The target is a self-protective colicin-like immunity protein from Lachnospiraceae.

Target sequence: MYYDELVQLIEKVLNGDFEKKVLEQYMEETFDFEKIYDSDDELLTDVFFTLKHYLSGEEEVNKKEWLYLKKCLLGRCGYSMEEKMRVITE

Starting minibinder: MSEERKISKVEKMANNFVALAKVLDPEQQEIFAKAAEELFKVIDKLSEEEFKAKVKEVLDKEFGDKLPSIDYSKAVDLFNQAYFLYEYLKRQ

Folding the sequences together gives this model.
Amino acid sequence: MYYDELVQLIEKVLNGDFEKKVLEQYMEETFDFEKIYDSDDELLTDVFFTLKHYLSGEEEVNKKEWLYLKKCLLGRCGYSMEEKMRVITE
Amino acid sequence: MSEERKISKVEKMANNFVALAKVLDPEQQEIFAKAAEELFKVIDKLSEEEFKAKVKEVLDKEFGDKLPSIDYSKAVDLFNQAYFLYEYLKRQ
Repeated sequence: MYYDELVQLIEKVLNGDFEKKVLEQYMEETFDFEKIYDSDDELLTDVFFTLKHYLSGEEEVNKKEWLYLKKCLLGRCGYSMEEKMRVITE
Repeated sequence: MSEERKISKVEKMANNFVALAKVLDPEQQEIFAKAAEELFKVIDKLSEEEFKAKVKEVLDKEFGDKLPSIDYSKAVDLFNQAYFLYEYLKRQ
């Protein structure tokens, strides 16, 4: 659910080809917050909030985190918060 | 939502805090735990915007400028997510 949309958003962020306000509005129109929480999908929840807070200017996100999240969304590795924190702080 | 599912969501959030704490040195872990205690005491008393401001106030007070910016940013994000979880579970 939403994985393709989230991958595309991360790719826009990584490429630098975006305006934060435009993507922030796109997220408000595209994603249903209640469905995301009801999914019990920790990866989906983390990616959604990371994008939301990055685009609003509330959170810094390094490139390592974007690449880790994208890799997980594409099914290339399993998601865990422990592994993410290790990757982004190394 | 069943009570079991609510407990599971709270446990997953707590595990996220532990995961963040594990990349901090022991002194910073203790300070982080103190900050969490302060913030969770008031989570049910503040609006979203008030809580977001309180998070930064408490983290700045307890850590000063001593956290790397990425660790600070992740801490802010986890507390803000905890507020969203609190609000979500309250409506259930």

Every structure and outcome here is a computed prediction, presumably a reasonable guess, and none has been measured.

## Design 1: K12R

The binder's K12, in helix 1, rests against target E42. Would K12R make a stronger or weaker binder? Neither: predicted binding is comparable to before. Arginine forms salt bridges with target D40 and E42, but exposed charge pairs compete with water and may add little. The starting design remains the best design so far.

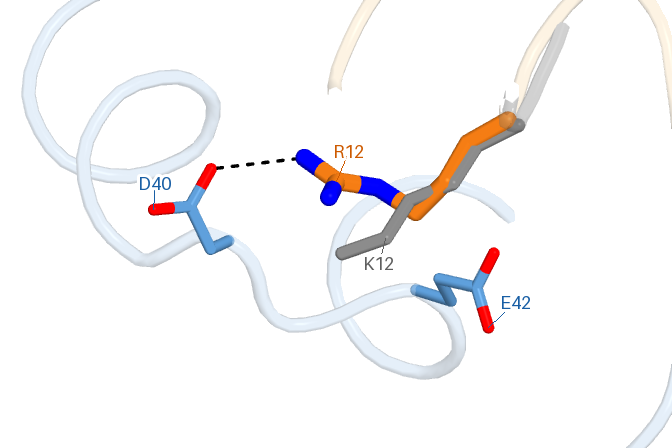
K12R beside target D40 and E42, with the old side chain in gray, the new one in orange and target residues in blue. The close-ups each come from a single predicted structure, whose polar contacts are dashed; the text counts only contacts that most of the models share.

## Design 2: I70K and D77K

In binder helix 4, I70 touches target N62, while D77 hydrogen-bonds to target H53 and lies near target E59. Would I70K with D77K disrupt binding? Yes, severely, in the prediction. No reliable bound structure emerges. Lysine looks like a natural partner for E59, but a long, charged side chain may not fit here, and either change could be responsible.

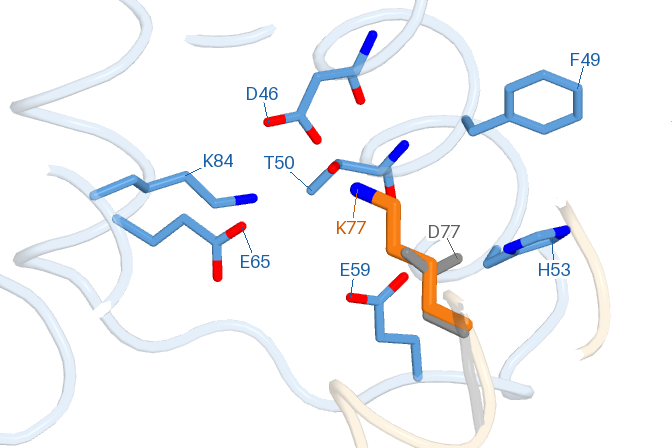
D77K laid onto the earlier pose, among target D46, F49, T50, H53, E59, E65 and K84.

## Design 3: Q92N

Q92, at the binder's tail, has no lasting contact with the target. Is Q92N harmful or helpful? Neither, according to the prediction, and it is not kept. Asparagine only grazes target E34, probably too lightly to matter.

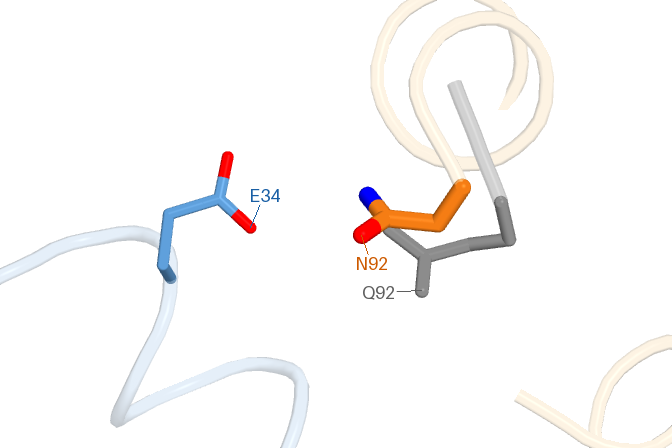
Q92N beside target E34.

## Design 4: N16Q and A19V

In binder helix 1, N16 touches target M81, and A19 touches target M81 and E82. Does N16Q with A19V weaken binding? Yes, it is predicted to. Both positions keep their partners and valine also reaches target M85, but binder L20 loses M85, and binder K74 and F84 lose contacts too. The added bulk may keep the helix from sitting closely.

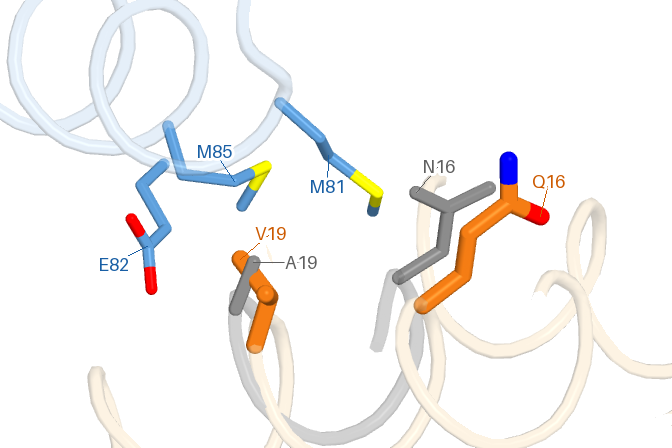
N16Q and A19V with target M81, E82 and M85.

## Design 5: V23Y

Farther along helix 1, binder V23 leans on target M85 and T89. Does V23Y improve recognition of the target? No, predicted recognition worsens. Tyrosine touches target M85 and R86 and hydrogen-bonds to the backbone of E82 and R86, but leaves T89. The contacts don't clearly explain the decline, though the ring may be too bulky.

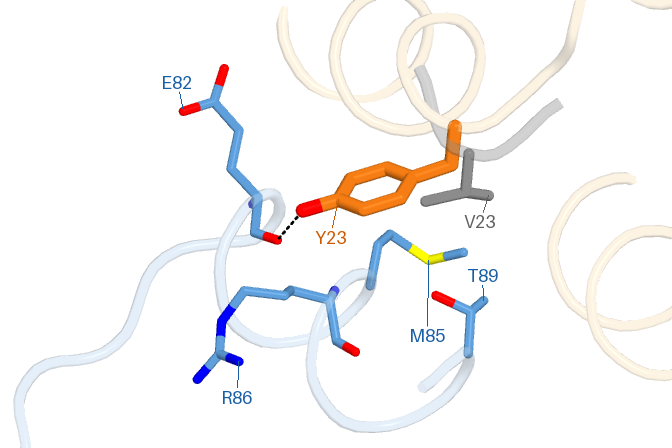
V23Y with target E82, M85, R86 and T89.

## Design 6: N80D

N80, in binder helix 4, only brushes target H53. With N80D, would you expect a stronger or weaker binder? Stronger, says the prediction. Aspartate hydrogen-bonds to H53 and forms a salt bridge with target K52, which also pairs with binder E48. The likely benefit is a negative charge beside a positive spot on a largely acidic surface, with no added bulk. This becomes the best design so far, and N80D is carried forward.

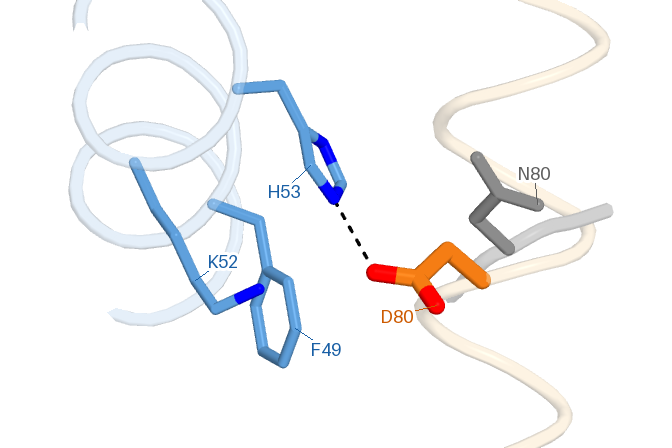
N80D with target F49, K52 and H53.

## Design 7: Q81R and F84D

In helix 4, binder Q81 touches target F49 and makes a backbone hydrogen bond with target Y37. Binder F84 nestles among target F33, Y37, F49 and K52. Would Q81R with F84D disrupt binding? Yes, modelled binding is badly disrupted.

Arginine pairs with target D46, and aspartate with target K52 and H53. However, each also lands near a like charge (target K84 and E58, respectively), and the binder shifts. New salt bridges probably cannot make up for the lost aromatic packing.

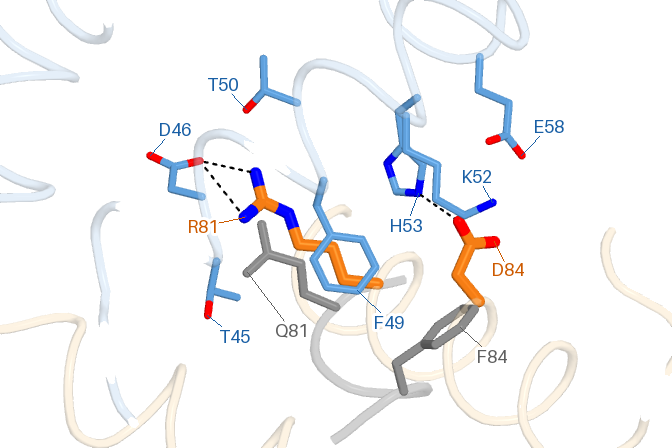
Q81R and F84D with target T45, D46, F49, T50, K52, H53 and E58.

## Design 8: Y88P

Binder Y88, in helix 4, lies across target E34, Y37 and D38 and hydrogen-bonds to D38. Is Y88P harmful or helpful? Very harmful, as computed. Proline keeps only the Y37 contact, and binder R5 and K9 lose their salt bridges to target D40. Removing the ring likely hurts, and proline may also distort the helix.

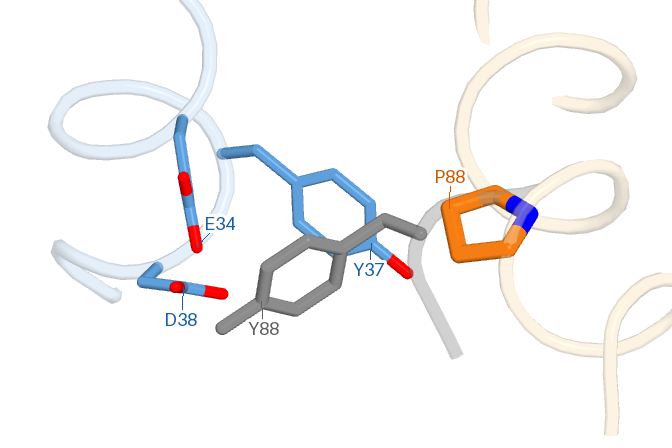
Y88P with target E34, Y37 and D38.

## Design 9: R91P

Near the end of helix 4, binder R91 forms a salt bridge with target E34. Does R91P weaken binding? Yes, predicted binding falls sharply. Proline finds no stable partner, and binder L78 loses touch with target M81. Beyond the missing charge pair, proline may fray the helix, since it cannot donate a backbone hydrogen bond.

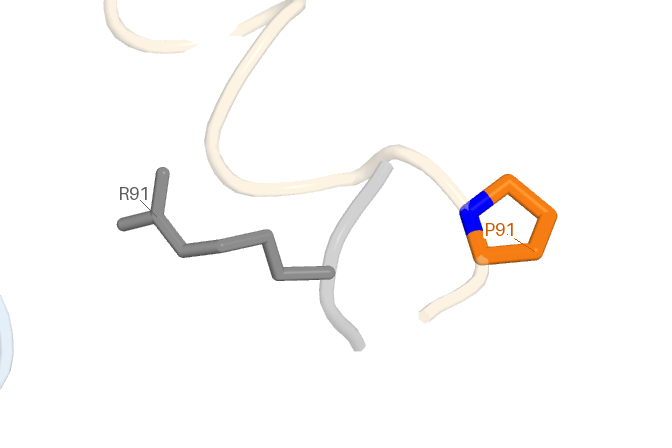
R91P with the old binder laid onto the new pose and no target residue close enough to draw.

## Design 10: K9H and L85V

Binder K9, in helix 1, pairs with target D40 and hydrogen-bonds to the backbone of target Y37, which binder L85 touches from helix 4. Does K9H with L85V improve recognition? No, predicted recognition is far worse. Both new residues still reach Y37, but binder positions 5 and 9 lose their salt bridges to D40, while binder K12 gains one. Mostly neutral histidine may be a poor partner for D40, though the shorter valine could also contribute.

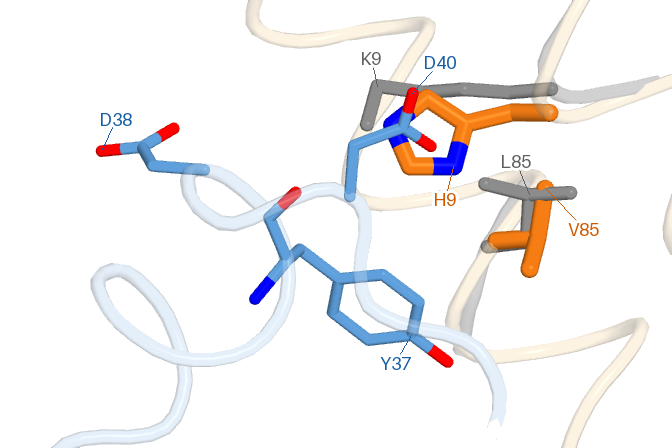
K9H and L85V with target Y37, D38 and D40.

## Design 11: L20W and L78K

Binder L20 in helix 1 meets target M85, and binder L78 in helix 4 meets target M81. Would L20W with L78K give a stronger or weaker binder? A much weaker one is predicted, with no dependable placement on the target. Tryptophan may crowd this methionine patch, or lysine may bring a charge where a nonpolar group is needed.

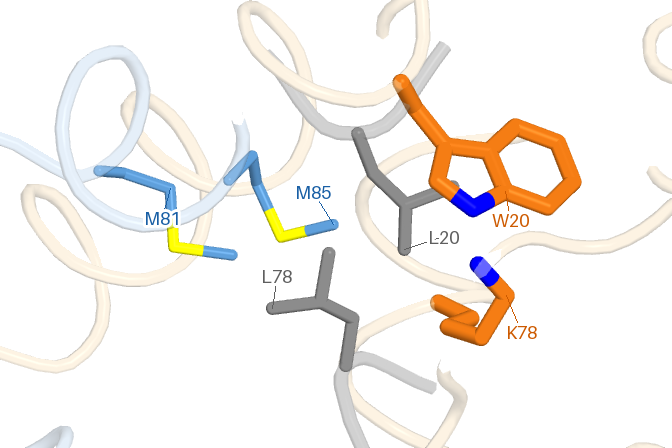
L20W and L78K laid onto the earlier pose, beside target M81 and M85.

## Design 12: S73N and Q81Y

In helix 4, binder S73 touches target E59 and hydrogen-bonds to the backbone of target E60, while binder Q81 contacts target Y37 and F49. Would S73N with Q81Y disrupt binding? Yes, predicted binding suffers greatly, and the binder's position becomes uncertain. Tyrosine may be too large for the space by F49, but S73N cannot be ruled out.

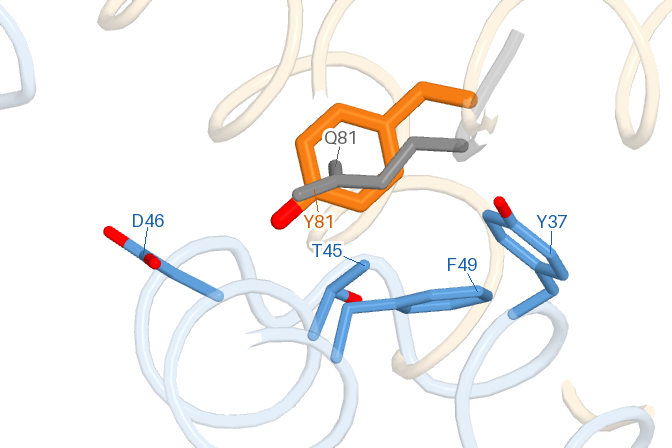
Q81Y laid onto the earlier pose, among target Y37, T45, D46 and F49.

## Design 13: K52E

The binder's K52, in helix 3, forms a salt bridge with target E58 and lies near the target's own K52. Is K52E on the binder harmful or helpful? Very harmful, by the prediction, which yields no convincing complex. The reversal probably turns attraction to E58 into repulsion, outweighing any benefit from the target's lysine.

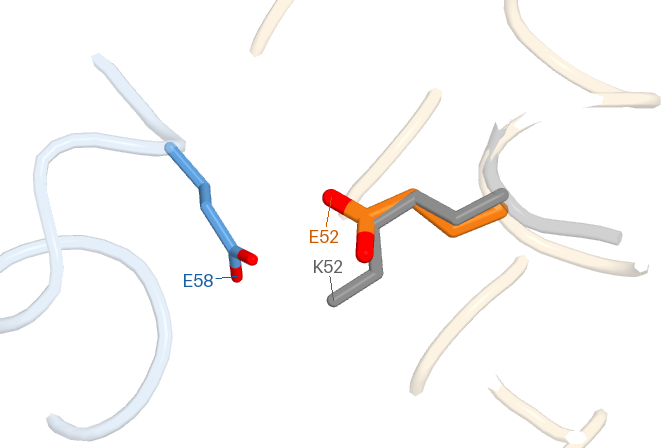
K52E laid onto the earlier pose, beside target E58.

## Design 14: K12I and R91M

Binder K12 touches target E42, and binder R91 pairs with target E34. Does K12I with R91M weaken binding? Yes, in the model it does. Isoleucine still reaches E42, but methionine hardly meets E34, and several helix 4 contacts disappear. Giving up positive charges against an acidic target is a plausible cause.

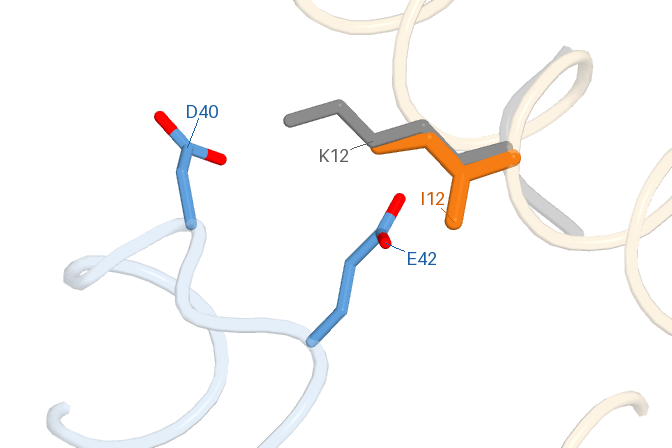
K12I with target D40 and E42.

## Design 15: K74E and D77Q

In helix 4, binder K74 forms salt bridges with target E59 and E65 and lies against target M85 and I88. Binder D77 hydrogen-bonds to target H53, close to the acidic target residues D46 and E59. Does K74E with D77Q improve recognition? No, predicted recognition is much worse, with no trustworthy bound arrangement. Glutamate at 74 may be repelled by the lysine's former partners, although this design alone cannot separate the changes.

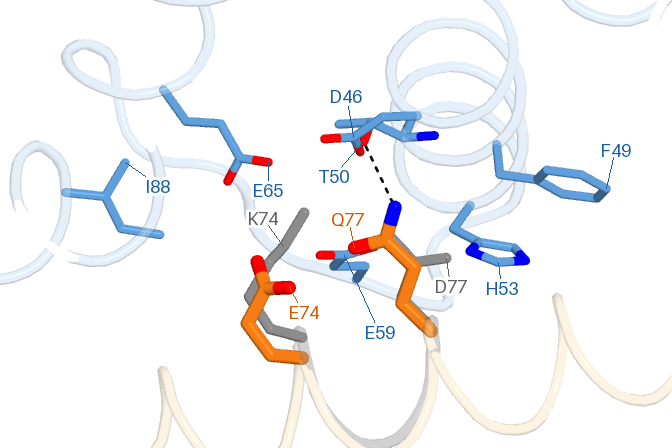
K74E and D77Q with target D46, F49, T50, H53, E59, E65 and I88.

## Design 16: K12R and D77Q

Binder K12 rests on target E42, and binder D77 holds target H53 near target D46 and E59. If K12R and D77Q were made together, would the binder be stronger or weaker? Much stronger, the prediction says.

Arginine adds a salt bridge to target D40. Glutamine settles against target F49 and H53 and hydrogen-bonds to target T50, while binder D80 also gains contact with F49. Since K12R made little difference in the starting design, removing an acid from among acids is the likelier cause, though D77Q is not tested alone. The result also points to K74E as the trouble in design 15. Both changes join N80D in the best design so far.

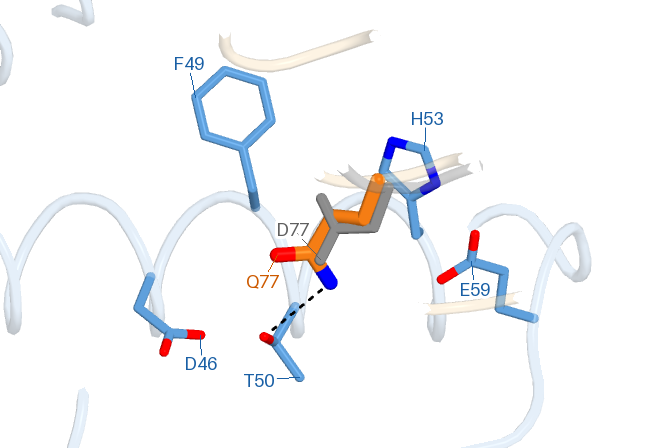
D77Q with target D46, F49, T50, H53 and E59.

## Design 17: V23L

Binder V23 now touches only target M85. Would V23L disrupt binding? No, predicted binding looks undisturbed. Leucine keeps the M85 contact, with some reshuffling elsewhere, suggesting that a modest aliphatic side chain is enough. The change is not kept.

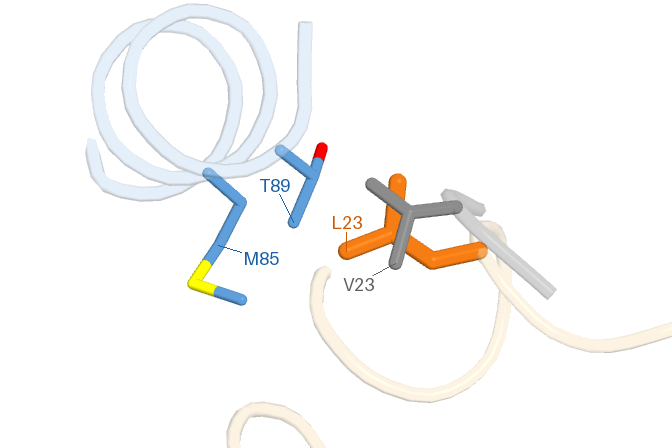
V23L with target M85 and T89.

## What the target wants

The best overall is design 16, which carries K12R, D77Q and N80D and is predicted to bind far better than the start.

Final sequence: MSEERKISKVERMANNFVALAKVLDPEQQEIFAKAAEELFKVIDKLSEEEFKAKVKEVLDKEFGDKLPSIDYSKAVQLFDQAYFLYEYLKRQ

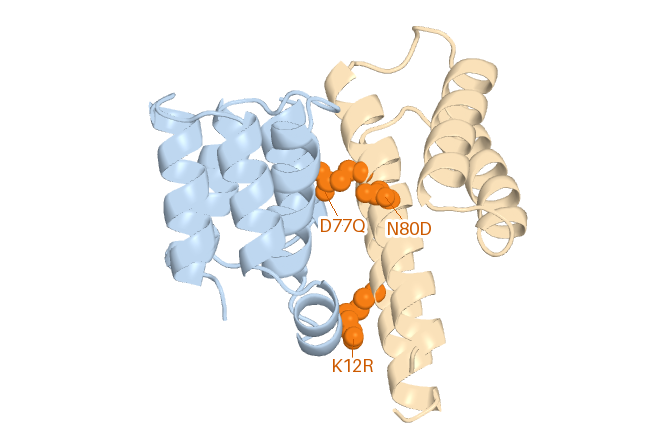
The final complex, with the target in pale blue, the binder in pale orange and side chains that differ from the start as orange spheres.

Binder helix 4 carries the center of the interface. The predictions favor neutral glutamine at 77, beside target F49, T50 and H53, and aspartate at 80, facing target K52 and H53. They also favor keeping binder Q81, F84, L85 and Y88 against the aromatic surface around target Y37 and F49. The target's M81 and M85 appear to suit small or medium aliphatic side chains at binder positions 19, 20, 23 and 78.

Around this center, the predictions favor positive charges: binder positions 5, 9 and 12 near target D40, 52 near target E58, 74 near target E65, and 91 near target E34. They disfavor removing or reversing those charges, putting proline in helix 4, and adding bulk or charge at the methionine patch. Several of these preferences come from paired changes, so they are firmer for a region than for any one residue.